# Side-chain substitutions in a minibinder for a DUF309 protein

The target was a DUF309 domain-containing protein from Chryseomicrobium, possibly one domain of it: MHLAKRPEFREFLYNFYVTKDYFECHEVLEDLWKEIAPRDKQHLVVGFVLLSTGLYHWRRENFAGAKRSLEKAQTLFVMNQQELEKLLNFTKLVEDVELRISLIEELKAYQPMTFQFHEQELTDYVATFPQSSVVEDSIVNRHLLRDRSEVVEARLKALAKRNKH

The starting design was a helical minibinder of 64 residues: SEELVKEVKDLAKRIMERTKGKDELLYDFARDIYKDAQENRGNPEALADFLEELEQYEEWVDSR

Here is the predicted structure of the unmutated complex.
């Protein structure tokens, strides 16, 4: 299956690069996955879902969730190395994810991510993207905060303990 | 903390029920946490981390 020609993969790229709407990234990639690799929970597309999920968690300062999701994404990327090497610079992908996991462990601020494609069609496509420095608050803050102070306190204490490692 | 394990498992199961047949990847993410919660009953830090992750998934399910 040629991901470079799939409209769903291109829609994912637009949202991943431009809107940074990682929930939409999940939605469009789930649809793609159901069509091309139903039930294959180790497919490379699931790796991109987990990458998007991890960046969502990280931007909202859920560092533990971000680390969990990015580590799972990395596992799937490594398992799918042969197919990914045809699509993009695999070494850069793995290194960029590892860097982000390290930054998350240090509780550093979220950083977006891009890919270096081998496919000229995708290189040309992403080159058409506008540069945007503004992300809508509704996209960033989809998480609905609830007044659960004891649970929130436990999470903050868990985060603080992890930071001291 | 039995209370944190129950809270994690209850939320994970609620997400699983709402996503089954609709969003199979979120179903799987929640199912993994459901299974891991019992194994982490002696680790309140891990349980709190699981709960935070699940709450963000619940928000996604709610926003649909």
């Amino acid at each position: 299956m040629h991901l470079a020609k799939r409209p769903e993969f291109r829609e994912f790229l637009y949202n991943f690069y431009v809107t940074k709407d990682y929930f939409e990234c999940h939605e469009v990639l789930e649809d793609l996955w159901k069509e091309i690799a139903p039930r294959d929970k180790q497919h490379l597309v699931v790796g991109f879902v987990l990458l998007s999920t991890g960046l969502y968690h990280w931007r909202r300062e859920n560092f533990a969730g971000a680390k969990r999701s990015l580590e799972k994404a990395q596992t799937l990327f490594v398992m799918n190395q042969q197919e990914l090497e045809k699509l993009l610079n695999f070494t850069k992908l793995v290194e960029d994810v590892e860097l982000r996991i390290s930054l998350i462990e240090e509780l550093k601020a979220y950083q977006p991510m891009t890919f270096q494609f081998h496919e000229q069609e995708l290189t040309d496509y992403v080159a058409t993207f506008p540069q945007s420095s503004v992300v809508e608050d509704s996209i960033v803050n989809r998480h609905l905060l609830r007044d659960r102070s004891e649970v929130v306190e436990a999470r903050l204490k868990a985060l603080a303990k992890r930071n001291k490692h | 903390s039995e209370e944190l394990v129950k809270e994690v498992k209850d939320l994970a199961k609620r997400i699983m029920e709402r996503t089954k047949g609709k969003d199979e990847l979120l179903y799987d993410f929640a199912r993994d946490i459901y299974k891991d919660a019992q194994e982490n009953r002696g680790n309140p830090e891990a349980l709190a981390d699981f709960l935070e992750e699940l709450e963000q998934y619940e928000e996604w399910v709610d926003s649909r």

The site was mostly helical. It combined nonpolar and aromatic target residues, including F23, W33, V46, V49, L50 and Y56, with the histidines H26 and H57, the acids E27 and E30, and the bases K41, R60 and R68. The binder faced it with helices 2 and 3 and their adjoining loops.

All structures and binding outcomes here were computed, and none was measured. Each variant carried one substitution and was compared with the working design, the best sequence found up to that point.

## Along helix 3

In the E59D variant, predicted recognition of the target equalled that of the working design. Binder E59 had only grazed target Y56 and R60, and the shorter aspartate lay against target H143 instead. The charge was conserved and little contact was at stake. The starting sequence remained the working design.

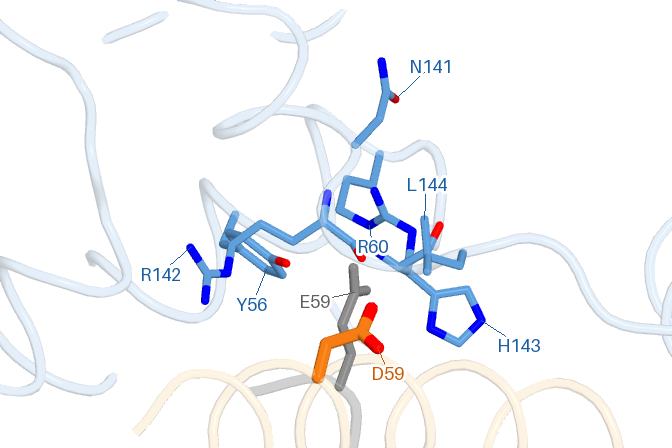
E59D near target Y56, R60 and H143, with the old side chain gray, the new one orange and target residues blue. These views use one predicted model apiece and draw its polar contacts as dashes; some don't hold up in repeat predictions, and the text doesn't count them.

With E45M, predicted binding deteriorated. Neither glutamate nor methionine at this binder position touched the target consistently, so the contacts did not explain the loss. The substitution was discarded.

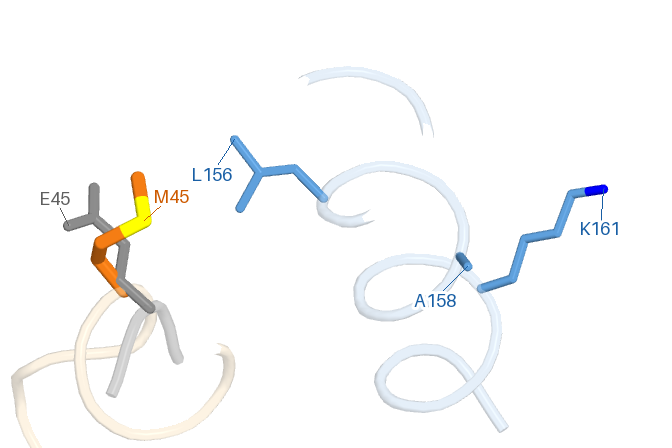
E45M with target L156, A158 and K161.

In the E59S variant, the association was predicted to be about as strong as before. Serine just brushed target Y56, while binder E45 gained a contact with target V152. Position 59 apparently needed neither a long side chain nor a negative charge, but serine offered no advantage and was not kept.

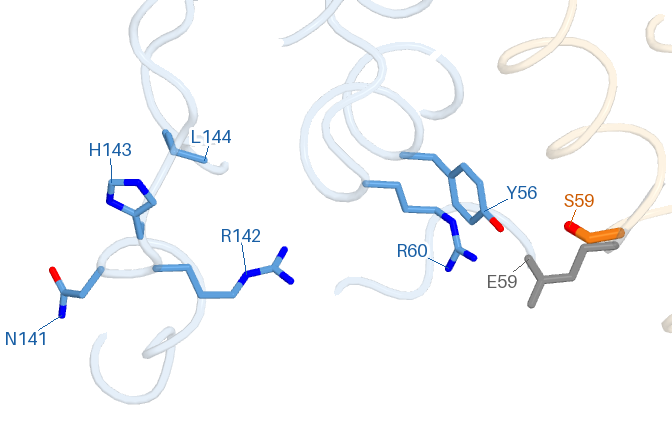
E59S near target Y56, R60 and H143.

The W60K variant was predicted to recognize the target far more poorly. Binder W60 had rested against target F23, H26, T53 and Y56 and formed a hydrogen bond with Y56. Lysine still touched F23, and made a hydrogen bond to target H26 and a salt bridge to target E30. However, the binder shifted, and its K22 and D23 lost their hydrogen bonds to target K34 and H26. New polar contacts, here and elsewhere on helix 3, did not compensate. A narrow, flexible chain probably could not replace the broad indole ring in these largely aromatic surroundings, and W60 was retained.

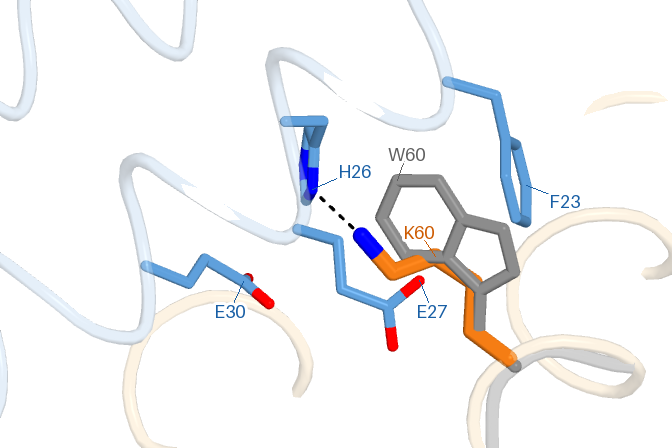
W60K with target F23, H26, E27 and E30, the old binder laid onto the new pose.

For E59K, the prediction was that binding deteriorated. Lysine reached target H143 and L144, but brought a positive charge close to target R60. Since acidic and neutral residues had been tolerated here, repulsion was the likeliest cause. Glutamate stayed.

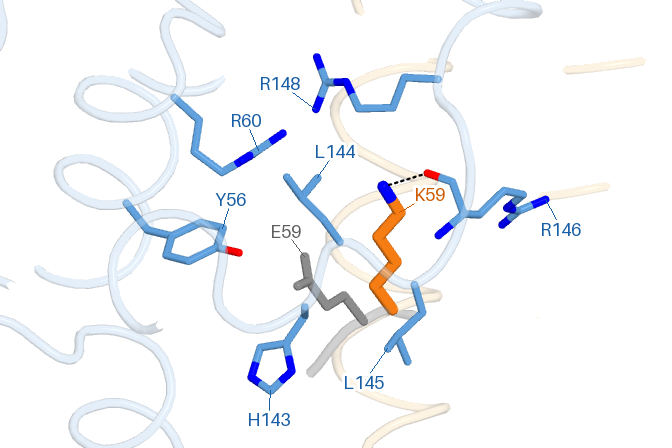
E59K near target R60, H143 and L144.

## The face of helix 2

In the I33M variant, the modelled association was weaker than in the working design, and the change was dropped. Both side chains made only glancing contact with target R68. Methionine might have supported the binder's own fold less well, but the interface offered no explanation.

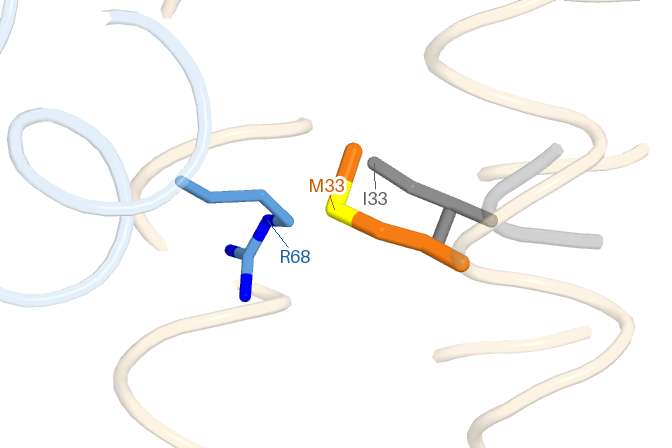
I33M beside target R68.

Predicted recognition was far poorer in the L25Y variant. Binder L25 had nestled among target E30, W33, V46 and V49, whereas tyrosine kept only W33 and V46. Nearby, binder E24 lost its backbone hydrogen bond to target E30, and binder D28 lost its packing against target K41. The salt bridge from binder D36 to target R68 also disappeared, although binder Q56 and R64 gained polar contacts. The larger, rigid ring seemed to fit this recess badly and to disturb the seating of the helix. Leucine was retained.

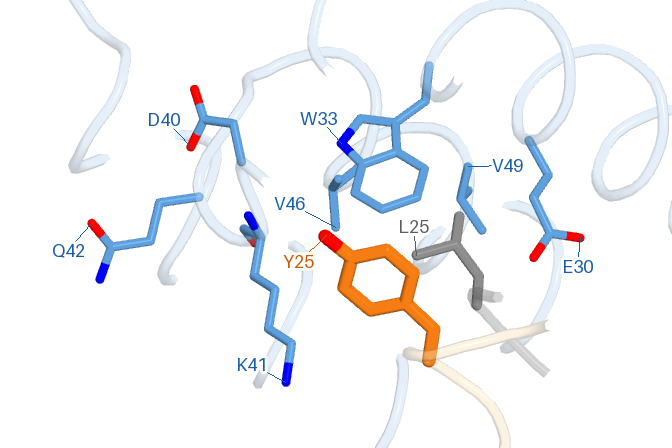
L25Y among target E30, W33, V46 and V49.

With F29Y, binding was predicted to deteriorate. Tyrosine lay against target L50 as phenylalanine had, but the hydrogen bond between binder D23 and target H26 was lost. The added hydroxyl may have been hard to accommodate beside a nonpolar surface, where it would shed water without an obvious partner. This substitution was also set aside.

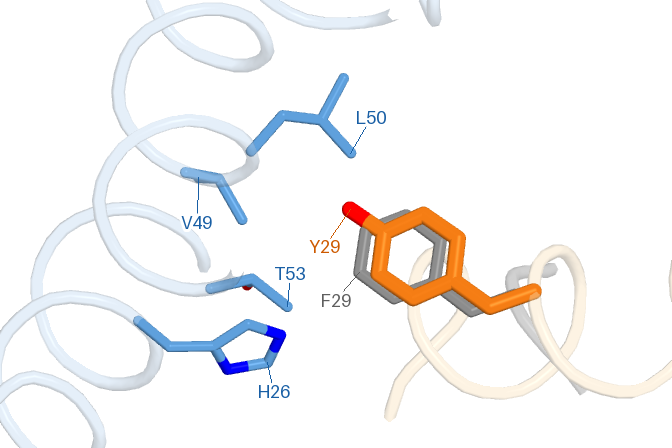
F29Y with target H26, V49, L50 and T53.

## The middle and end of helix 3

In the Y57T variant, the computed association was far weaker. Binder Y57 had covered target T53 and H57 and formed a hydrogen bond with the histidine. Threonine made no lasting contact, and the links from binder D23 to target H26 and from binder F50 to target R68 were lost too. Both residues carry a hydroxyl, so the result suggested that the reach and surface of the ring mattered. Tyrosine stayed.

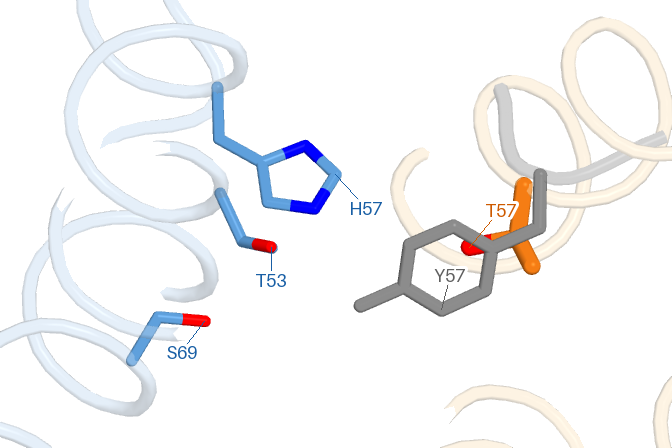
Y57T near target T53, H57 and S69.

In the E52R variant, predicted recognition improved over the working design. Binder E52 had touched target N62 and R155. Arginine kept the N62 contact, gave up R155, and formed hydrogen bonds with the backbone of target R60 and E61. Binder Q56 also gained a hydrogen bond to target N62. Unlike a carboxylate, a guanidinium group can donate hydrogen bonds to backbone carbonyls, which plausibly accounted for the gain. E52R was carried forward into the working design.

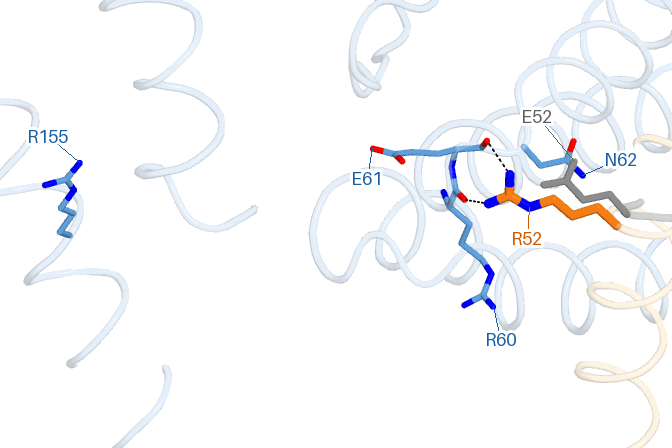
E52R with target R60, E61, N62 and R155.

For S63M, predicted binding held steady. Binder S63 had only skimmed target F23, while methionine lay against F23, H143 and R146. Extra contact at this end of the helix brought no evident benefit, and the change was not adopted.

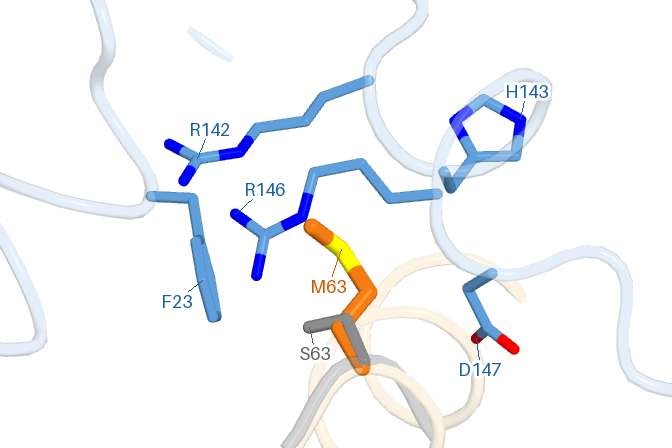
S63M with target F23, H143 and R146, the old binder laid onto the new pose.

## The loop before helix 2 and the center of helix 3

In the D23N variant, the association was predicted to be as strong as in the working design. Binder D23 formed a hydrogen bond with target H26 but sat near the like charges of target E27 and E30. Asparagine removed the charge, kept the bond and touched E30, while binder F29 gained contact with H26. Any repulsion had apparently cost little, and aspartate was left in place.

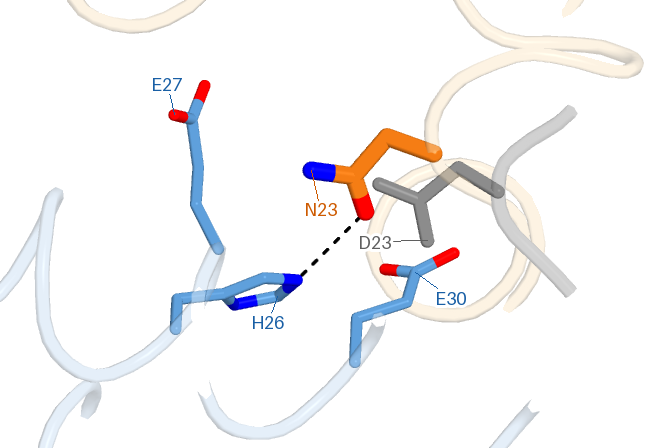
D23N near target H26, E27 and E30.

The Q56I variant was predicted to recognize the target better. Binder Q56 had lain against target Y56, H57 and R60, with hydrogen bonds to H57 and N62. Isoleucine kept the packing without those bonds. Binder E53 gained contact with target H57, and binder R64 lost contact with target F23. The two rings and the aliphatic stem of the arginine probably suited a nonpolar partner, whereas an amide's hydrogen bonds may only repay the cost of leaving water. Q56I joined E52R in the working design.

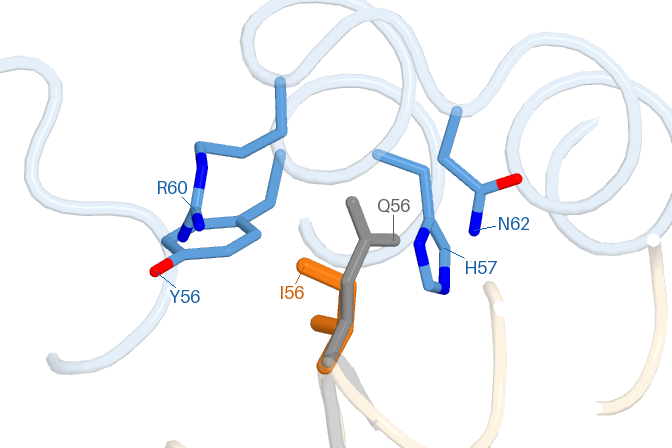
Q56I with target Y56, H57, R60 and N62, the old binder laid onto the new pose.

With K22E, predicted binding held steady. The backbone hydrogen bond from this binder position to target K34 survived the charge reversal, as expected of a contact that did not use the binder's side chain. The substitution was not kept.

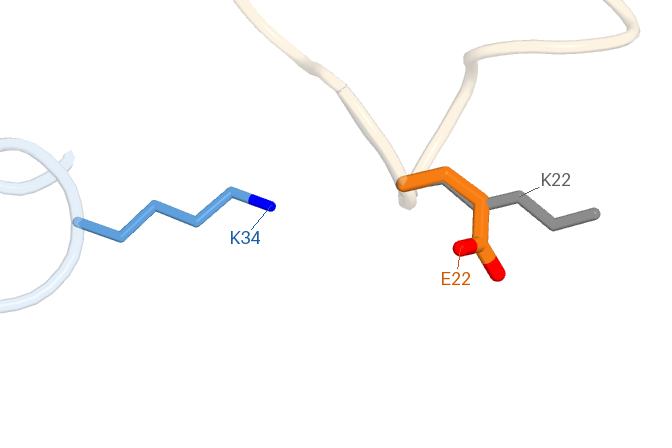
K22E beside target K34, the old binder laid onto the new pose.

In the E53N variant, the modelled association was about as strong as before. Binder E53 had touched target H57 and G65 and formed a salt bridge with target R68. Asparagine exchanged these for a hydrogen bond to target N62. Binder F50 lost contact with R68, while binder F29 gained target V49. The changes seemed to balance, and the working design kept glutamate.

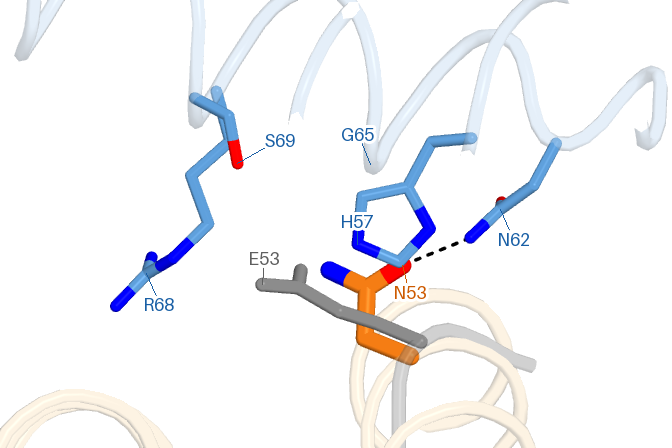
E53N with target H57, N62, G65 and R68.

Predicted recognition was far poorer in the Y57D variant. The binder could no longer be placed reliably on the target, so no new contacts could be assigned. Like threonine, aspartate lacked the ring that had met target T53 and H57, and burying its charge may have added a further penalty. Y57 was retained.

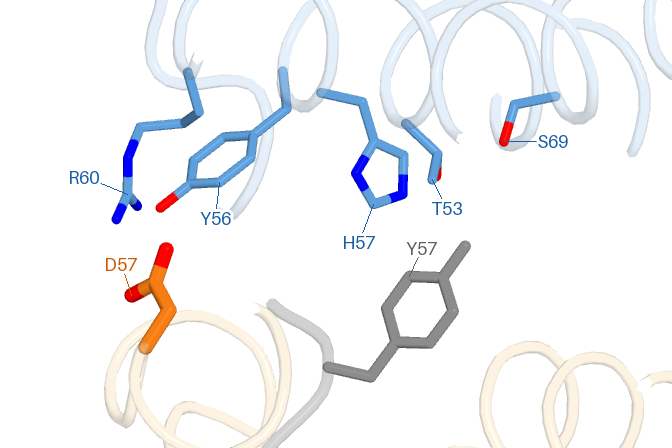
Y57D with target T53, Y56 and H57, the variant laid onto the earlier design's pose.

## Helix 2 beside target K41

For D28N, predicted binding held steady. Asparagine still lay against target K41 but could not form the salt bridge that binder D28 had made. Such ion pairs often contribute little when water can compete for both charges. The working design was unchanged.

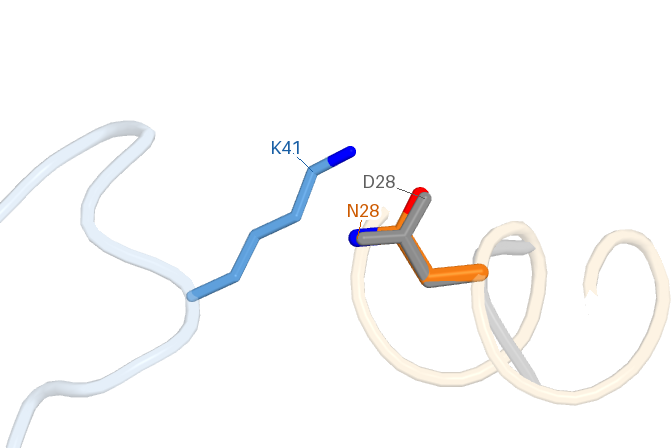
D28N beside target K41, the old binder laid onto the new pose.

In the D28S variant, the computed association matched that of the working design. Serine also touched target K41 without a salt bridge, and binder F29 gained contact with target V49. Together with D28N, this suggested that the charge was dispensable. With no gain, the substitution was not adopted.

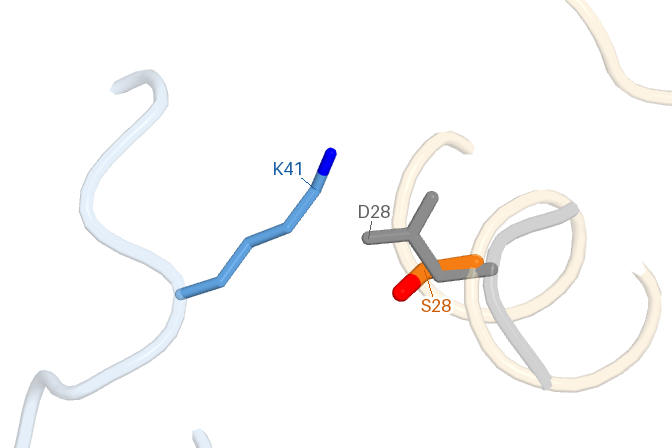
D28S beside target K41.

## The complete interface

The best design carried E52R and Q56I: SEELVKEVKDLAKRIMERTKGKDELLYDFARDIYKDAQENRGNPEALADFLRELEIYEEWVDSR

It was predicted to bind far better than the starting design, and its interface was modelled with confidence. R52 was not among the steady contacts in this final model, so its backbone hydrogen bonds remained a tentative explanation for its benefit.

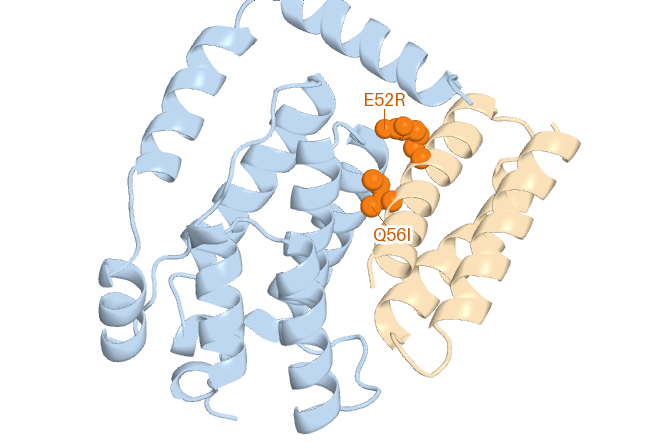
The whole final complex, with the target pale blue, the binder pale orange and the side chains that differ from the start as orange spheres.

The predictions favored a binder anchored by well-fitted nonpolar and aromatic side chains. On helix 3, these were tryptophan at position 60 against target F23, H26, T53 and Y56, tyrosine at 57 against target T53 and H57, and isoleucine at 56 against target Y56, H57 and R60. Arginine was preferred to glutamate at binder position 52. On helix 2, they favored leucine at 25 in the recess by target W33, V46 and V49, and phenylalanine at 29 against target L50.

Binder positions 22, 23, 28, 53 and 63 tolerated the alternatives tried, even where a salt bridge was lost. The predictions argued against removing the rings at 57 or 60, placing tyrosine at 25 or 29, putting a positive charge at 59 beside target R60, and introducing methionine at 33 or 45.